# Reshaping a nanobody's interface with ycnE

The surface this nanobody covers on monooxygenase ycnE, from Legionella, is a stretch of helices beside a beta strand. It mixes long, positively charged arginines with nonpolar alanine, leucine and methionine, and its exposed backbone offers hydrogen bonds.

Target sequence: MITVFATLTAKAGRESEVKEALLALVKPTRQESGCIEYHFYQGQDNPCEFVCFEKWESRAHLDQHRQANHLRACLAKIEIWLGKPVTMIISDKISA

Starting nanobody: EVKLVESGGGLVQPGGSLRLSCAASGRLDGLLERGWYRQTPGKQRDLVAGISPGGDTNYGDSVKGRFTISRDNTKNTVYLQMNSLKPEDTAVYYCAALIFREDTNQFIFYWGQGTQVTVSS

The predicted pose of the binder on its target:
């Protein structure tokens, strides 16, 4: 089981466009083999900040997700609206 | 850093063909996709074709069946064969590389400068 946190930062004034594109990823991604959890969050104090929380059955499933058409198309579409590169951290839960 | 150089654009009549090339140089470790995108003035970039390191391809709906993406790994080059061209295919075509950088945990797109394709009678 693989836990992932991805972060995205929209340029000021582009948070609505980024939000819409990110929400369009949810259904296709949850239909991928091995997707256990896939949720987006938007910062309350800074609405330009977004976080995706993900769980995948295995590293191989995560690697397939990175190749998925809907992810690559979304990243290409929003690239001009982001203030920073998208980051992704594969993580271990350290608390019970 | 990655540098992408497109070539092969130009003027062509409807029904004609063109072949675009995109040579890549620099740090290609972490590559997730090589692809072609196109943009007309006032519109966002649209996916034309993509190819993964494993050879899986995908196409935009409007070009499926007419365009073929291929690659030559020995030259770090991808190609777009465009057949049965229509006026609606007129655009600036950008090649792209999507890379995941493990040292920074970042997804980075690199873009070429673009090559104009004009389909007109």

Nothing here is measured in a lab: the structures are predicted, and each outcome is a computed judgment of the interface. Residues are numbered sequentially along each chain, without an antibody numbering scheme.

At the start, the binder's CDR3 loop lies against target R66, R72, L75, A76, P85, V86 and M88. CDR1 meets target R66 and R72, CDR2 reaches target N69, and the framework touches target A76 and K77. Each variant makes one change to the running best, which is initially this starting design.

## 1. I108M

Q: What happens when a CDR3 isoleucine becomes methionine?

A: Predicted binding is essentially unchanged. Binder I108 only grazes target P85, while the longer methionine rests against it. The closer contact brings no clear benefit, so isoleucine stays.

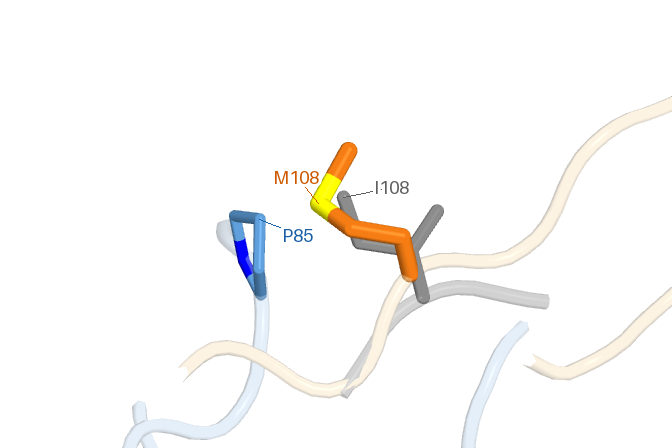
I108M beside target P85, with the old side chain in gray, the new one in orange and the target in blue. These views use one predicted model apiece and draw its polar contacts as dashes; the description keeps to bonds found in a majority of the models.

## 2. N58G

Q: How does glycine fare in place of this CDR2 asparagine?

A: Computed binding holds about level. Binder N58 touches and hydrogen-bonds to target N69, whereas glycine makes no lasting contact. Binder Q44 also leaves target K77. These contacts appear dispensable, and the running best stays as it is.

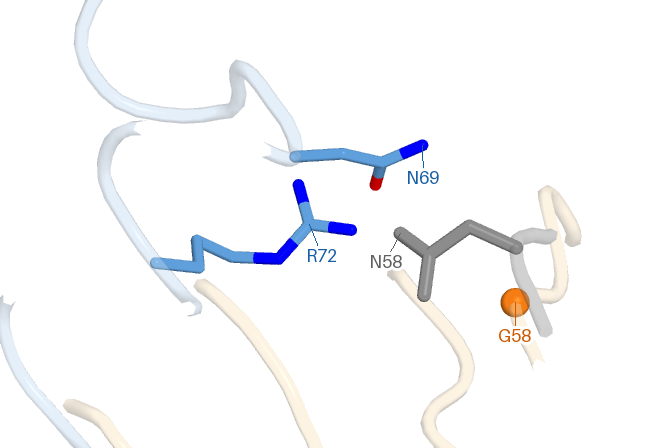
N58G with target N69 and R72.

## 3. L32H

Q: What does histidine do in place of this CDR1 leucine?

A: It is expected to hurt. Binder L32 lies against target R66. Histidine keeps that contact, hydrogen-bonds to the R66 backbone and engages target R72 as well. Other contacts rearrange, and binder N58 loses its hydrogen bond to target N69. The new polar interactions may not repay the cost of partly burying histidine.

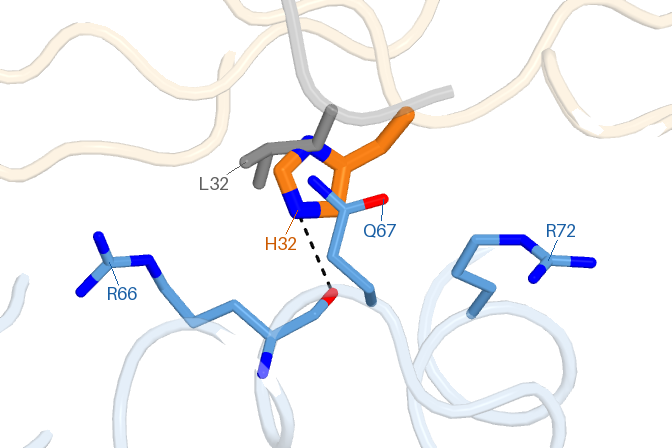
L32H with target R66, Q67 and R72.

## 4. F107Q

Q: What if this CDR3 phenylalanine becomes glutamine?

A: Predicted binding is reduced. Binder F107 nestles among target R66, L75, V86 and M88. Glutamine retains the backbone hydrogen bond to V86 but loses the packing, and binder L32 and L98 slip off target R66 and R72, respectively. A flexible amide seems a poor match for this largely nonpolar patch.

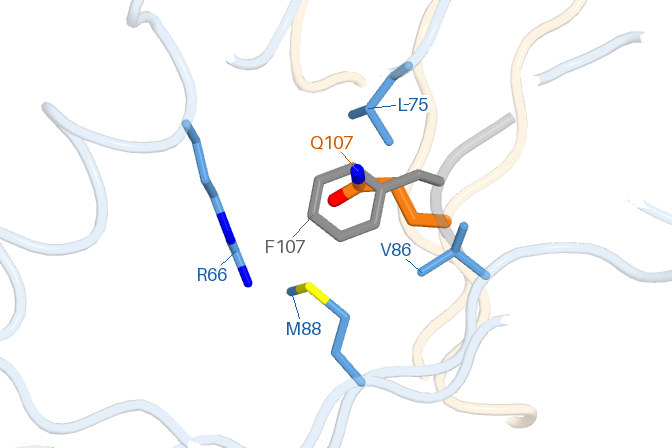
F107Q with target R66, L75, V86 and M88.

## 5. E33R

Q: What comes of reversing a CDR1 charge, from glutamate to arginine?

A: Predicted binding stays about the same. Binder E33 forms a salt bridge with target R72. Arginine gives that up but lies against both target R72 and A76, while neighboring contacts shift. The extra packing may offset the lost attraction. The change is not kept.

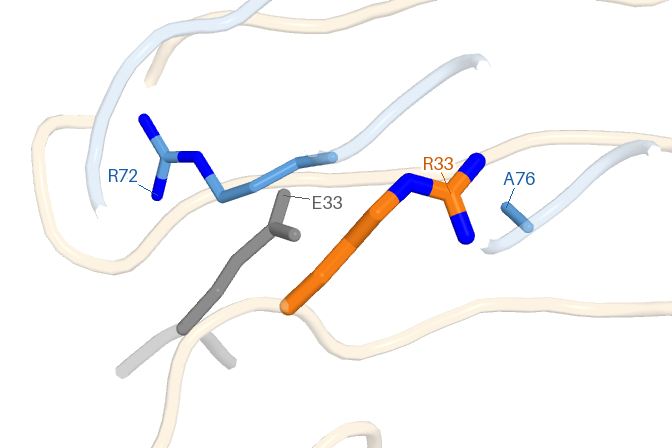
E33R with target R72 and A76.

## 6. N105G

Q: What happens when this CDR3 asparagine becomes glycine?

A: Computed binding goes up, and N105G joins the running best. Both residues make the same backbone hydrogen bond to target M88, and binder Q44 loses its contact with target K77, so the contacts do not explain the gain. Possibly glycine's wider range of backbone angles lets the loop meet the strand with less strain.

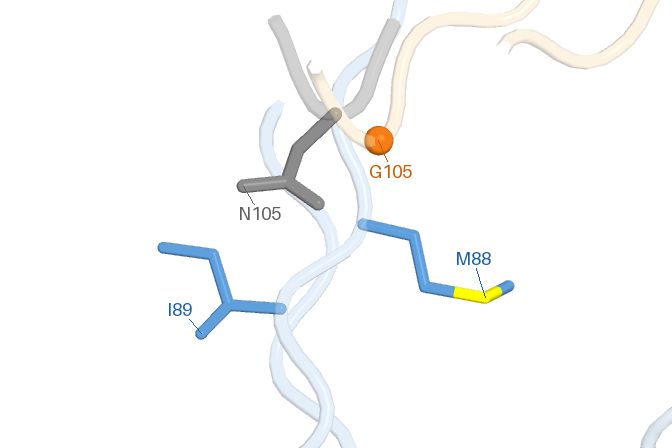
N105G with target M88 and I89.

## 7. F107I

Q: How does isoleucine compare with phenylalanine at CDR3 position 107?

A: This variant is expected to be a much weaker binder. Isoleucine keeps the backbone hydrogen bond and still touches target V86 and M88, but no longer reaches target R66 or L75. Being hydrophobic is apparently not enough without the breadth of a ring.

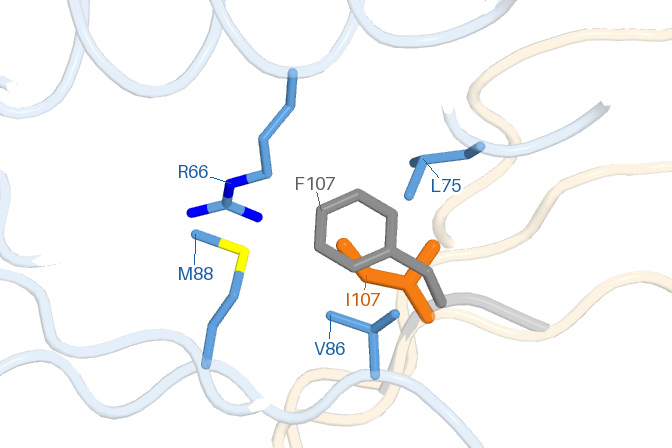
F107I with target R66, L75, V86 and M88.

## 8. L32V

Q: What if the CDR1 leucine shortens to valine?

A: Computed binding goes down. In the running best, binder L32 only brushes target R66, Q67 and R72. Valine settles against R72, as does binder S52, while binder L98 shifts from target R72 to L75 and binder Q44 leaves target W81. Even a lightly engaged residue may influence how its neighbors sit.

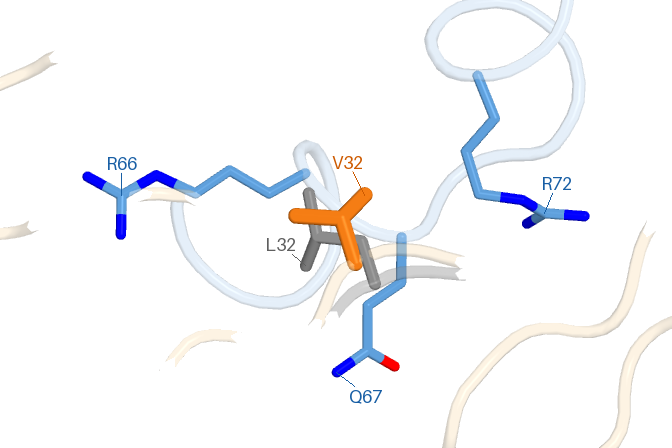
L32V with target R66, Q67 and R72.

## 9. L32D

Q: How does negatively charged aspartate fare at the same position?

A: Predicted binding is sharply reduced. Aspartate replaces leucine's glancing contacts with a salt bridge to target R66, and binder Q44 loses touch with target W81. Stripping water from a short, charged side chain may cost more than the bridge returns.

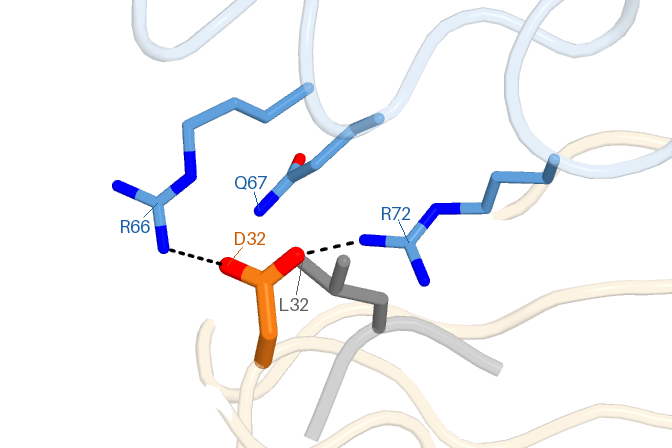
L32D with target R66, Q67 and R72.

## 10. F107Y

Q: What does adding a hydroxyl to this CDR3 ring do?

A: It leaves predicted binding about unchanged. Tyrosine preserves phenylalanine's contacts with target R66, L75, V86 and M88 and adds a hydrogen bond to R66. This suggests that the shared aromatic ring does most of the work. Phenylalanine stays.

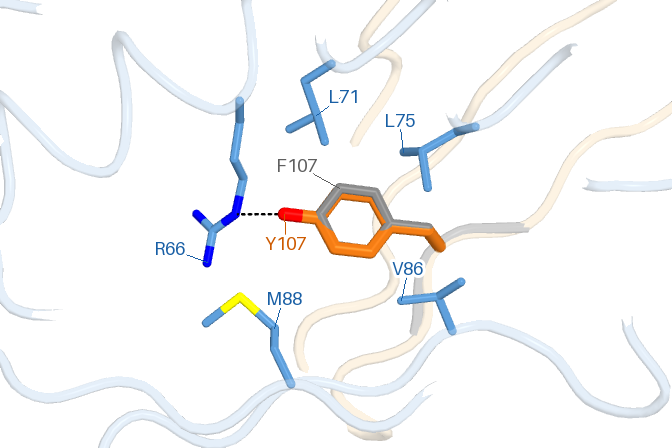
F107Y with target R66, L71, L75, V86 and M88.

## 11. F107R

Q: What happens with arginine at that CDR3 position?

A: Computed binding goes down steeply. The variant has no reliable modelled placement, so its contacts cannot be read. Plausibly, a positive charge is unwelcome where phenylalanine sits, between target R66 and the nonpolar L75, V86 and M88.

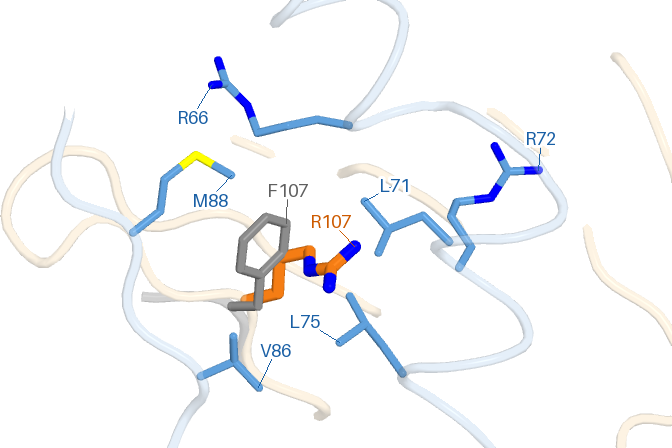
F107R laid onto the earlier design's pose, with target R66, L71, R72, L75, V86 and M88.

## 12. F100Q

Q: What if another CDR3 phenylalanine, F100, becomes glutamine?

A: The result is expected to be a weaker binder. The ring rests against target R66 and M88, whereas glutamine offers only a hydrogen bond to R66. The salt bridge from binder E102 to target R59 also disappears. Broad packing seems more useful here than a polar contact.

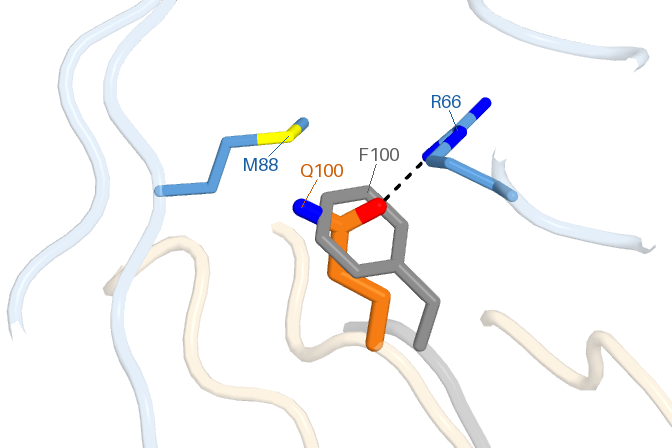
F100Q with target R66 and M88.

## 13. L32E

Q: How does glutamate compare with leucine at CDR1 position 32?

A: Predicted binding is reduced. Where leucine makes only light contact, glutamate forms a salt bridge with target R66. Meanwhile binder F107 loses contact with R66, and binder L98 moves from target R72 to L75. The penalty is milder than with aspartate, perhaps because the longer chain keeps its charge nearer to water.

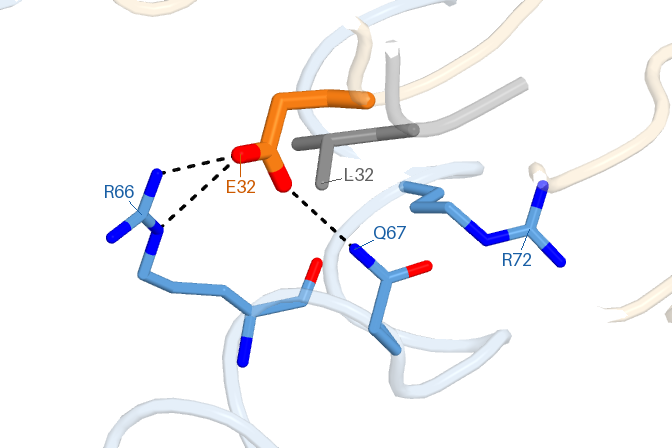
L32E with target R66, Q67 and R72.

## 14. L32W

Q: What does tryptophan do in place of that leucine?

A: It is expected to hurt considerably. Tryptophan goes well beyond leucine's light touch, pressing against target R66, L71, R72 and L75. However, packing is lost between binder E33 and target R72, binder Y37 and target A76, and binder Q44 and target W81. The large ring may gain its contacts by unsettling the rest of the interface.

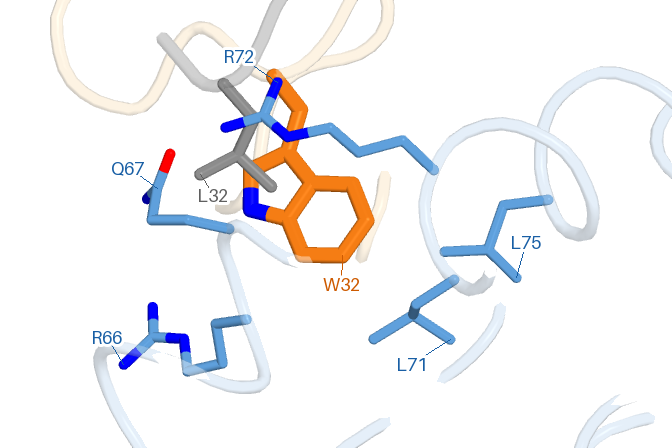
L32W with target R66, Q67, L71, R72 and L75.

## 15. N58F

Q: How does phenylalanine fare in place of the CDR2 asparagine?

A: Predicted binding is improved, and N58F is carried forward with N105G. Binder N58 by now only skims target N69 and R72, while the ring covers target R72, A73 and A76. Small alanines and an arginine's hydrocarbon stem plausibly make a good shelf for it.

Elsewhere, binder R45 gains a salt bridge to target E79, and binder L47 and S52 meet target A76 and R72, respectively. Some contacts lapse, including that of binder F109 with target A76.

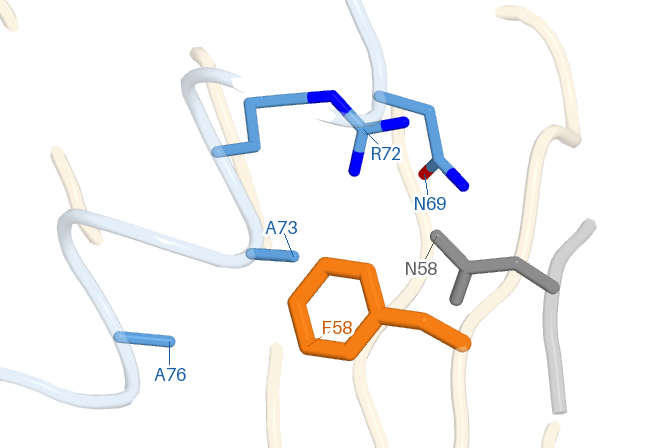
N58F with target N69, R72, A73 and A76.

## 16. S52Q

Q: What if this CDR2 serine lengthens to glutamine?

A: Computed binding goes down markedly. Binder S52 sits against target R72, while glutamine instead hydrogen-bonds to the backbone of target Q67. Binder F58 shifts from target A73 toward N69, and binder L47 from target A76 to R72. The longer side chain seems to pull this region out of register with the helix.

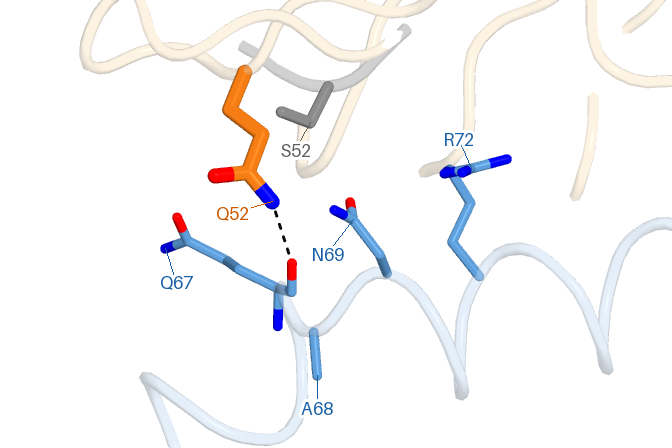
S52Q with target Q67, A68, N69 and R72.

## 17. F58Y

Q: What does adding a hydroxyl to the CDR2 ring do?

A: Predicted binding is greatly reduced. Phenylalanine spans target R72, A73 and A76, but tyrosine keeps only A73. Binder F109 regains target A76, yet the contacts that binder R45, L47 and S52 gained with N58F vanish. The hydroxyl may lack room or a polar partner, displacing the ring.

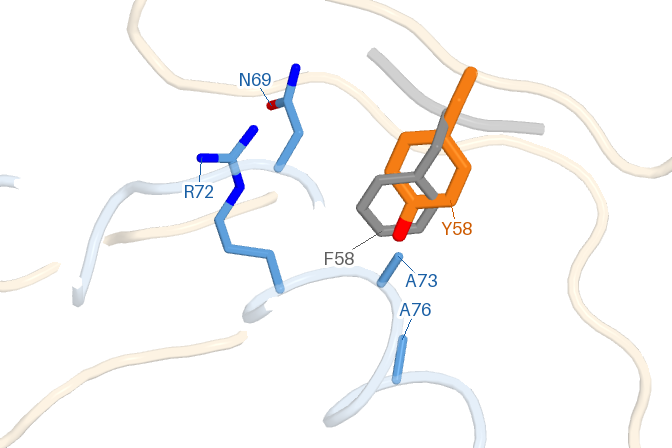
F58Y with target N69, R72, A73 and A76.

## 18. E33F

Q: What happens when the CDR1 glutamate becomes phenylalanine?

A: The change is expected to help, and it is kept. The salt bridge to target R72 goes, but the ring lies against both R72 and target A76. Binder Q44 gains a hydrogen bond to the backbone of target I80 and binder D56 meets target N69, while binder L32 leaves target R66. Arginine reaches the same residues from position 33 with no gain, so the ring may benefit from covering them without charge repulsion.

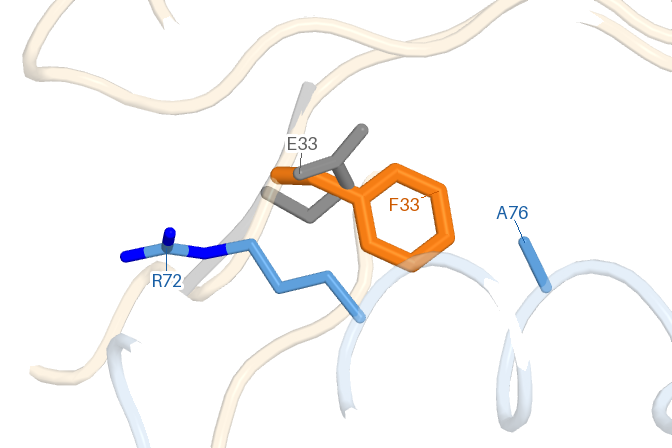
E33F with target R72 and A76.

## What this target wants from a binder

The overall best design combines E33F, N58F and N105G. It is expected to be a much stronger binder than the start, and its interface is predicted with confidence.

Final nanobody: EVKLVESGGGLVQPGGSLRLSCAASGRLDGLLFRGWYRQTPGKQRDLVAGISPGGDTFYGDSVKGRFTISRDNTKNTVYLQMNSLKPEDTAVYYCAALIFREDTGQFIFYWGQGTQVTVSS

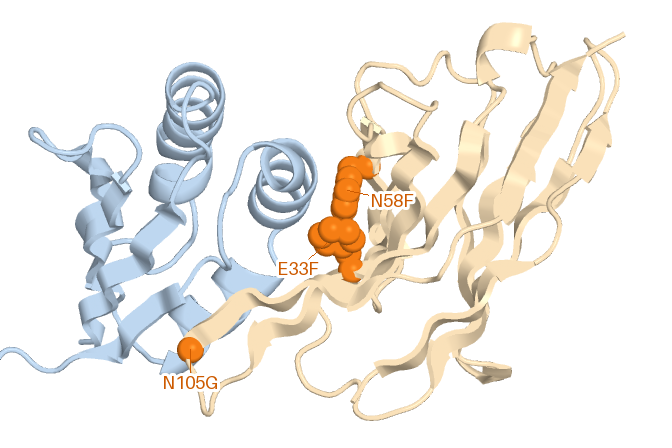
The whole final complex, with the target in pale blue, the binder in pale orange and the changes E33F, N58F and N105G as orange spheres.

The predictions favor aromatic rings over two neighboring patches. Around target R66, L75, V86 and M88, binder F100 and F107 supply the packing, and tyrosine serves about equally well at 107. Backbone hydrogen bonds from binder positions 105 and 107 tie CDR3 to the target, with glycine preferred over asparagine at 105.

On the helix bearing target R72, A73 and A76, the predictions favor phenylalanine at binder positions 33 and 58. Nearby, small serine is preferred to glutamine at binder position 52, and leucine outperforms every replacement tried at 32.

The predictions argue against tyrosine at binder position 58, removing the rings at 100 or 107, and placing acids or bulky rings at 32. Although the target's arginines look like invitations for salt bridges, the modelled interface does better when nonpolar side chains of the appropriate shape lie alongside them.